The binder covers a patch of loops and short stretches of helix on a thioredoxin-like fold domain-containing protein from the Parcubacteria group. This surface mixes nonpolar side chains, including valine, methionine and proline, with polar residues and exposed backbone.

Target sequence: MITIQFVTVPGCHECAKAKKIFEELKPQYPEMQITEIDVTSPEGMTLVQKYGIFSSPGIIVNGELFSTGALKKDEFIKKLDELRK

Starting nanobody sequence: QVQLQESGGGLVQPGGSLRLSCAASGFTDSNTVISWVRQAPGEGREWVSYISGSRGITYYADSVKGRFTIARDNVKNTLYLLMDSLKSDDTAVYYCARLSFSRADPGSYRLTLVWGQGTQVTVSS

Modelled complex:
């Protein structure tokens, strides 16, 4: 199981792009469980503080900060493939 | 750098009241969330209350609903927490925190979370 916490800001273009990447990859990686978390919620603010998220979106994979800002699809796929093993 | 400074803490008896204040230098803006967060000894931080941006939408944790009131004075750049009916479980260091988010190129937001130094509230008979 691959748990993804997806910290977003409303109106964020890079967040929308990351969401499309998740939707595109979901059939190929059904073990992904994605939780979208608004940065202004208590949970969102907690994650910002805990992981030092300085740019939207923040993407946390299995409890480890993977990226902030624009999601790089190729690097994300590589991470998913590593976790499959 | 933006600094937040809390005041108004102290020792009170159960059932008592306190008003906390958070003064900020450099505060502005509709793209912020300003919060009261508390931390009891040996525990994690709990978001007690916050007020969002230009709309002034408020949130209260279930543990304080009906007893605490958050208020913001935009002229003085001051955040208040009015605490009534205090209980021993409210004993904690209370922090003011500000989350700011601003548009960054190309289409991301820059996020900044700033904490005050904290003010001690002790509820004891």
């Amino acid at each position: 199981m691959i748990t993804i916490q997806f910290v977003t800001v409303p109106g964020c273009h890079e967040c929308a792009k990351a969401k499309k990447i998740f939707e595109e990859l979901k059939p190929q990686y059904p073990e992904m469980q994605i939780t979208e978390i608004d940065v202004t919620s208590p949970e969102g603010m907690t994650l910002v503080q805990k992981y030092g998220i300085f740019s939207s979106p923040g993407i946390i994979v299995n409890g480890e900060l993977f990226s902030t800002g624009a999601l790089k699809k190729d690097e994300f796929i590589k991470k998913l493939d590593e976790l499959r093993k | 750098q933006v600094q937040l400074q809390e005041s108004g803490g102290g020792l009170v008896q159960p059932g008592g009241s306190l008003r906390l204040s958070c003064a900020a230098s450099g505060f502005t803006d509709s793209n912020t969330v300003i919060s009261w967060v508390r931390q009891a000894p040996g525990e994690g931080r709990e978001w007690v209350s916050y007020i969002s941006g230009s709309r002034g939408i408020t949130y209260y944790a279930d543990s304080v609903k009906g007893r605490f009131t958050i208020a913001r004075d935009n002229v003085k750049n001051t955040l208040y927490l009015l605490m009534d009916s205090l209980k021993s479980d409210d004993t904690a260091v209370y922090y003011c925190a500000r989350l700011s988010f601003s548009r960054a190129d190309p289409g991301s937001y820059r996020l900044t979370l700033v904490w005050g130094q904290g003010t001690q509230v002790t509820v004891s008979s």

The nanobody's CDR3 loop forms backbone hydrogen bonds with target H13, E14, F54 and S56, while CDR1, CDR2 and the framework cover the stretch from target T40 to Q49. Each variant is compared with the baseline, the best design so far. All structures and binding outcomes here are computed predictions, not measurements.

The first variant combines S52->T, S108->T, Y109->H and L113->V. S52 has no stable contact, S108 hydrogen-bonds to the backbone of target S56, Y109 touches target V9 and C12, and L113 rests on target V48 and Q49. Do these swaps reduce predicted affinity?

Yes, they reduce it, and the starting design stays. H109 keeps the tyrosine's contacts, T108 trades its hydrogen bond for packing against target E14 and G69, and V113 loses target Q49. Smaller side chains at 109 and 113 may cover the surface less well, but no single swap can be blamed.

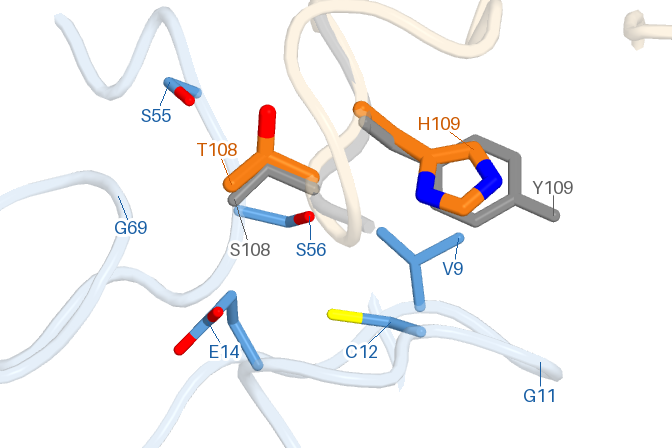
Y109->H and S108->T, with old side chains in gray, new ones in orange, and target residues including V9, C12, E14 and S56 in blue. Each close-up shows one of several predicted models, with close polar atoms joined by dashes; some don't hold up in repeat predictions, and the text doesn't count them.

Binder L111 lies against target V39, I53, F54 and S55. How does L111->I affect predicted binding?

It enhances it, and I111 joins the baseline. The isoleucine gives up target I53 but adds V9, V48 and S56, keeping the backbone hydrogen bond with F54. Since the two side chains are the same size, branching nearer the backbone probably suits this largely nonpolar surface better.

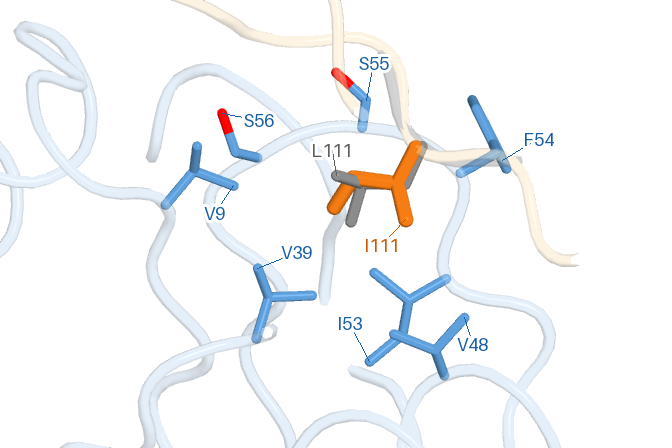
L111->I among target V9, V39, V48, I53, F54, S55 and S56.

G53->P alters a CDR2 residue with no lasting target contact. Which is predicted to bind more tightly, the variant or the baseline?

Neither; they look equivalent, and the baseline stays. Proline also makes no stable contact, and any stiffening of the loop seems to bring little by itself.

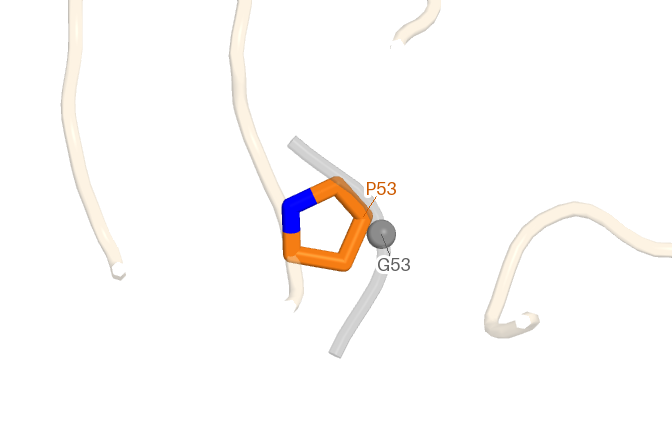
G53->P, with no target residue near enough to draw.

The next variant carries T32->Y, G53->P, L99->M and F101->L. T32 and G53 lack stable contacts, L99 touches target V39, T40 and M45, and F101 touches target V9, V39 and T40. Is it expected to bind less or more avidly than the baseline?

More avidly, and all four swaps carry forward. Y32 and P53 do not engage the target, M99 keeps the same partners, and L101 lets go of target T40. Elsewhere, binder Y50 gains a hydrogen bond to the backbone of target T40, while binder R55 gains a salt bridge with target D38 and a hydrogen bond to T40. Better seating of CDR2 may explain the gain, though its source is not isolated.

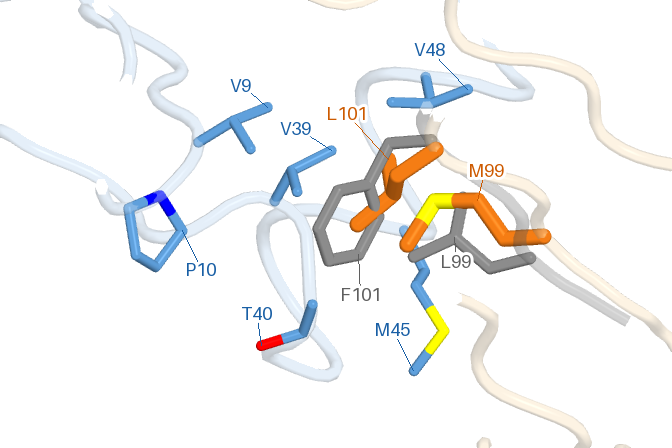
L99->M and F101->L beside target V9, V39, T40 and M45.

Now take M99->F, P106->D, S108->G and L113->Y together. M99 touches target V39, T40 and M45, P106 rests on target E14, S108 bonds to the backbone of target S56, and L113 meets target V48 and Q49. Does this combination lower predicted affinity?

Yes, sharply, and it is dropped. F99 touches target V39 and V48 but loses T40 and M45, while D106 and G108 only graze the surface. Y113 does gain a hydrogen bond to target Q49. A rigid ring at 99, a negative charge near target E14 and a looser backbone at 108 could each contribute.

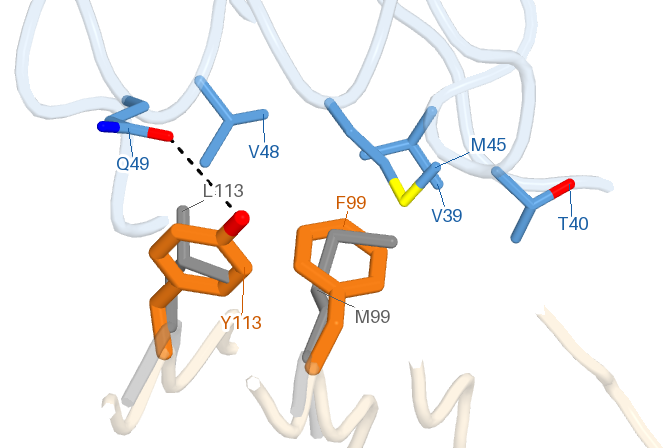
M99->F and L113->Y with target V39, T40, M45, V48 and Q49.

In CDR1, N31 has no stable contact and V33 sits on target T40 and M45. What is the predicted consequence of N31->D with V33->I?

Enhanced binding, and both swaps enter the baseline. D31 makes no stable contact, and I33 keeps the valine's partners. Binder R55 leaves target D38 and T40 to hydrogen-bond with the backbone of target P10, and binder I57 settles against target T40. The larger I33 may fill space better, but its effect cannot be separated from that of D31.

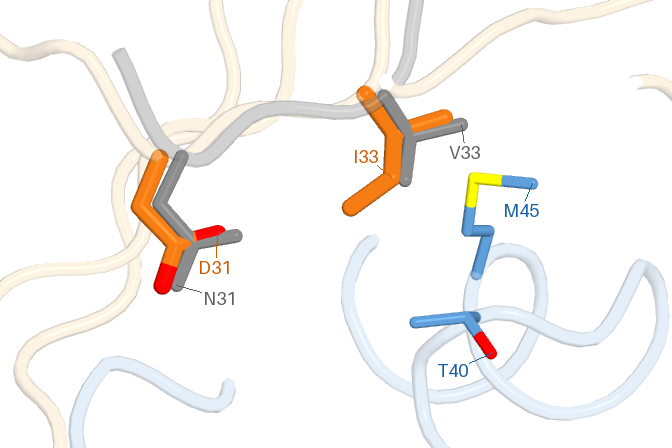
V33->I and N31->D, shown with target T40 and M45.

R55->S replaces the arginine that bonds to the backbone of target P10. Which binds more tightly in the prediction, this variant or the baseline?

The baseline, by a wide margin, so it stays. The serine holds no target contact, and binder I57 loses target T40. Serine is probably too short to reach the backbone that arginine engages.

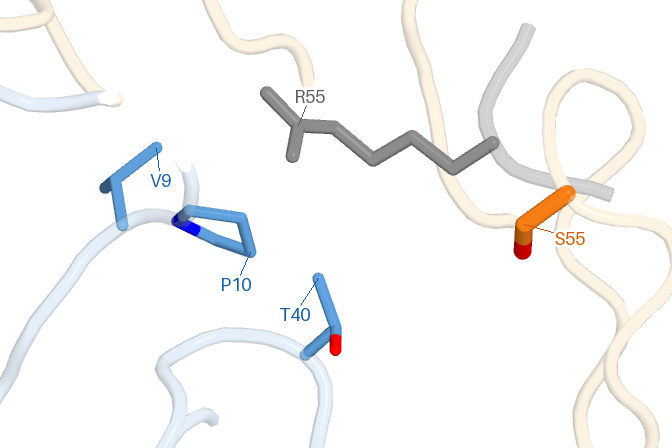
R55->S with target V9, P10 and T40.

Binder R110 only brushes target F54 and S55. With R110->Y, is modelled binding less or more avid?

About equally avid, so R110 stays. Tyrosine brushes the same residues, suggesting that this side chain contributes little to the interface.

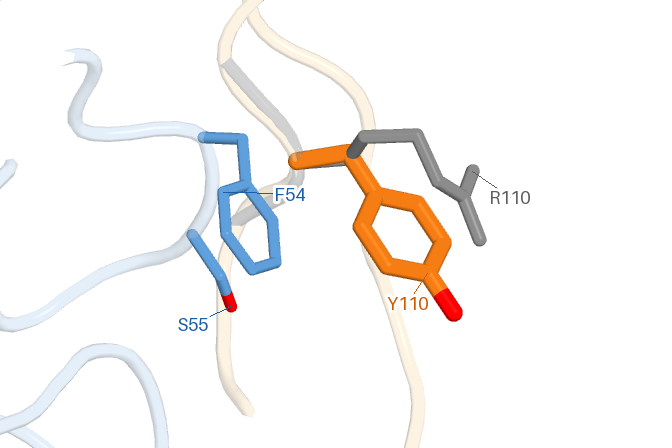
R110->Y beside target F54 and S55.

Y59 in CDR2 leans on target P42. Does Y59->V reduce predicted affinity?

Yes, greatly, and Y59 stays. Valine makes no stable contact, and binder Y50 loses its packing against target M45. Aromatic rings pack well against proline, and this one may also help position Y50.

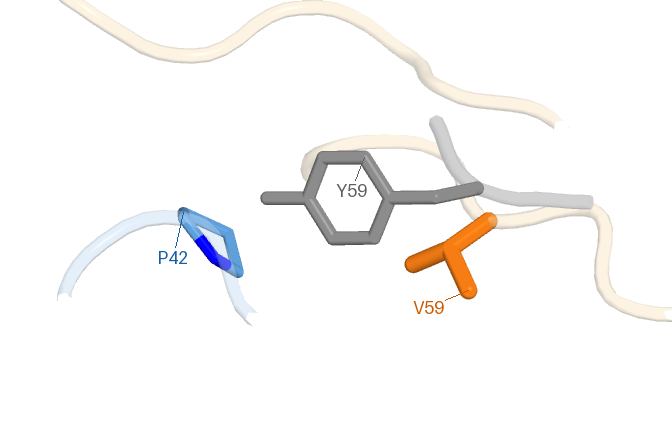
Y59->V next to target P42.

Binder Y50 bonds to the backbone of target T40 and lies against T40, P42 and M45, while R110 skims target F54 and S55. What do Y50->W and R110->F together do to predicted binding?

They reduce it severely, and neither is kept. F110 skims the same residues, and W50 retains the hydrogen bond but loses packing against target T40. Since an aromatic residue at 110 is tolerated in R110->Y, the bulkier ring at 50 is the likelier cause.

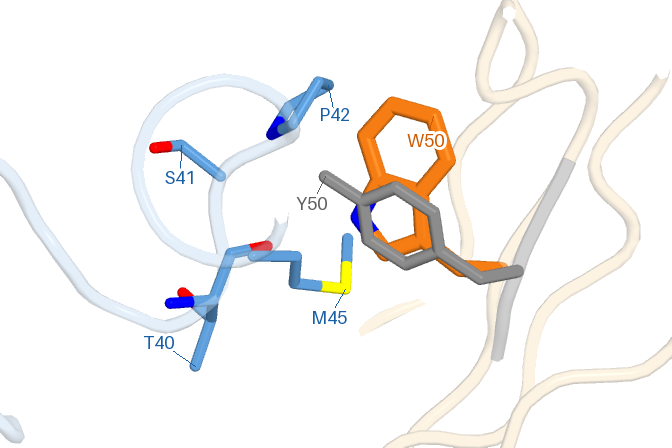
Y50->W with target T40, S41, P42 and M45.

S108->T, now alone, changes the serine that bonds to the backbone of target S56. Is the variant or the baseline expected to bind more tightly?

Neither; they come out alike, and S108 stays. Threonine loses the bond but packs against target E14, S56 and G69, which may compensate. This suggests that the first variant's loss involves its other swaps, although the baseline has since changed.

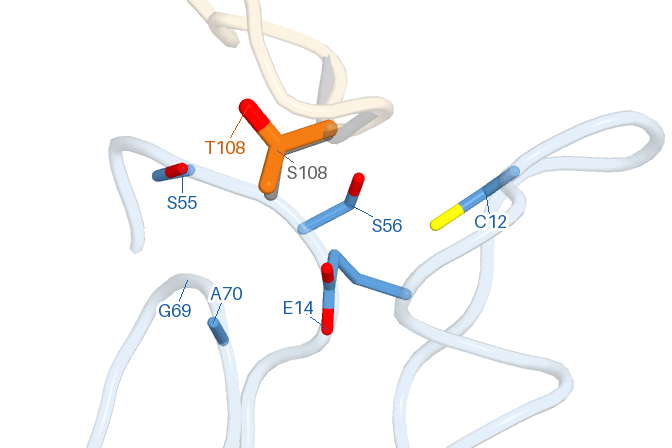
S108->T among target C12, E14, S56 and G69.

R55->V puts a branched, nonpolar residue in place of the arginine that reaches the backbone of target P10. Does the variant bind less or more avidly in the model?

Far less avidly, and R55 stays. Valine has no stable contact, and binder I57 again loses target T40, although binder I111 picks up target V39. With both serine and valine faring badly, arginine's long reach and hydrogen-bonding tip appear to matter.

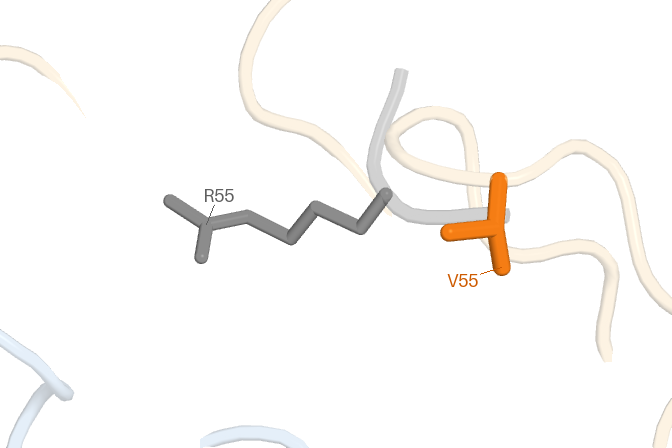
R55->V, with the old binder laid onto the new pose and no target residue near enough to draw.

Binder I57 rests on target T40, and S108 bonds to the backbone of target S56. Do I57->N and S108->W together lower predicted affinity?

Yes, they lower it, and both are dropped. N57 scarcely reaches target T40, and W108 exchanges the hydrogen bond for packing against target E14 and S55. Binder R103 gains a bond to the backbone of target G11, while binder M99 loses target V48. Lost packing at 57 or excess bulk at 108 could be responsible.

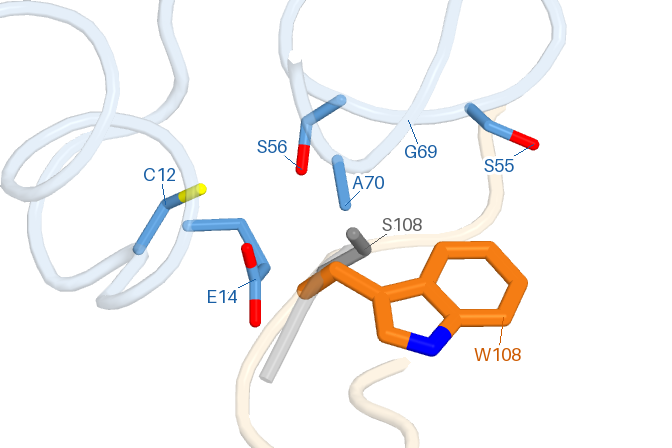
S108->W near target E14, S55, S56 and G69.

Consider R55->G, I57->K, P106->D and L113->N. R55 bonds to the backbone of target P10, and the other three touch target T40, E14 and Q49, respectively. What is the predicted effect on binding?

Greatly reduced binding, so the baseline stands. G55 and K57 hold no stable contacts, D106 and N113 only graze the target, and binder G107 loses its backbone bond with target E14. Removing R55 could be enough, given the single swaps there, and repulsion between D106 and target E14 may add to it.

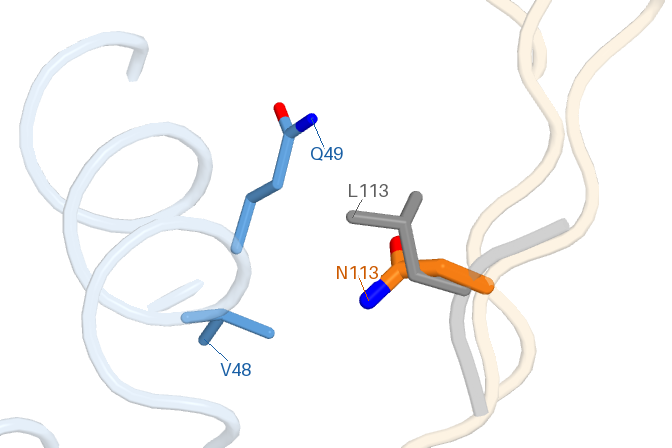
L113->N beside target V48 and Q49.

Another variant combines I33->V, S35->V, P106->R and S108->M. I33 touches target T40 and M45, S35 just reaches target M45, P106 rests on target E14, and S108 bonds to the backbone of target S56. Which is predicted to bind more tightly, variant or baseline?

The baseline, by far, and it stays. V35 packs against target M45, but V33 loses that contact. R106 only brushes target H13 and E14, and M108 trades the hydrogen bond for packing against target E14, G69 and A70. No salt bridge forms with target E14, so proline's shape may matter more than charge at 106, though these swaps cannot be disentangled.

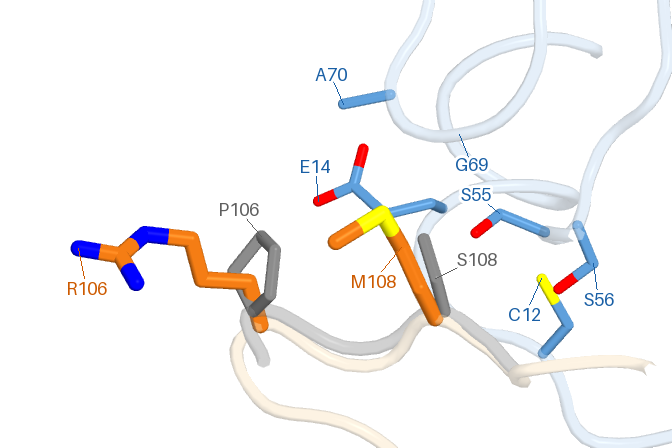
S108->M and P106->R with target E14, S56, G69 and A70.

Binder L101 sits against target V9 and V39. Is the L101->V variant expected to bind less or more avidly than the baseline?

Much less avidly, and L101 stays. Valine reaches only target V9. Binder I33 also loses target M45, R55 loses its bond to target P10, and M99 loses target V48. The shorter side chain apparently unsettles all three binding loops.

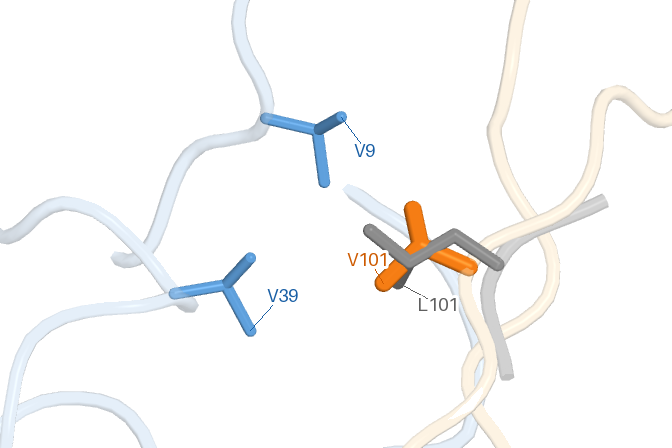
L101->V beside target V9 and V39.

The best design overall carries N31->D, T32->Y, V33->I, G53->P, L99->M, F101->L and L111->I. It is predicted to bind far better than the starting nanobody, and its interface is modelled with confidence.

Final sequence: QVQLQESGGGLVQPGGSLRLSCAASGFTDSDYIISWVRQAPGEGREWVSYISPSRGITYYADSVKGRFTIARDNVKNTLYLLMDSLKSDDTAVYYCARMSLSRADPGSYRITLVWGQGTQVTVSS

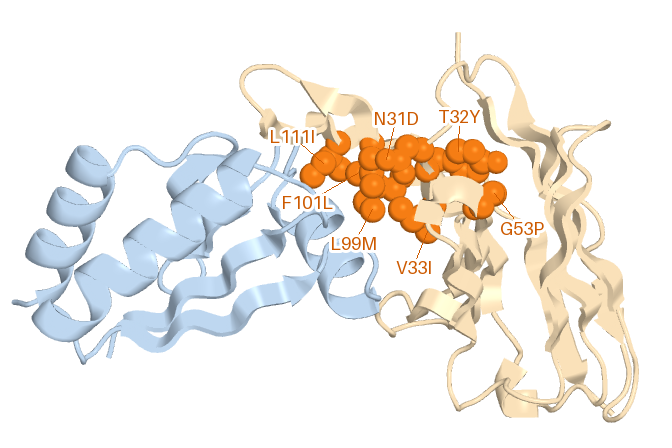
The whole final complex, with the target in pale blue, the binder in pale orange, and side chains that differ from the start as orange spheres.

The predictions favor a binder whose CDR3 pairs with the target's backbone through G107, Y109 and I111, supported by closely fitting nonpolar side chains. Isoleucine outperforms leucine at 111, and position 101 appears to need leucine's reach toward target V9 and V39. Binder I33 and M99 cover target M45, although both arrive with other swaps. Binder W47, Y50 and Y59 set aromatic rings around target P42, and L113 and W115 cover target Q49. In CDR2, the predictions favor arginine at 55, long enough to bond to the backbone of target P10, with nonpolar I57 against target T40.

Binder position 110 tolerates tyrosine and 108 tolerates threonine, without predicted gain. The clearest things to avoid are shorter side chains at 55, 59 and 101. On the weaker evidence of combined swaps, the predictions also disfavor tryptophan at 50, polar residues at 57, phenylalanine at 99, charge at 106, glycine or bulk at 108, and replacing the leucine at 113.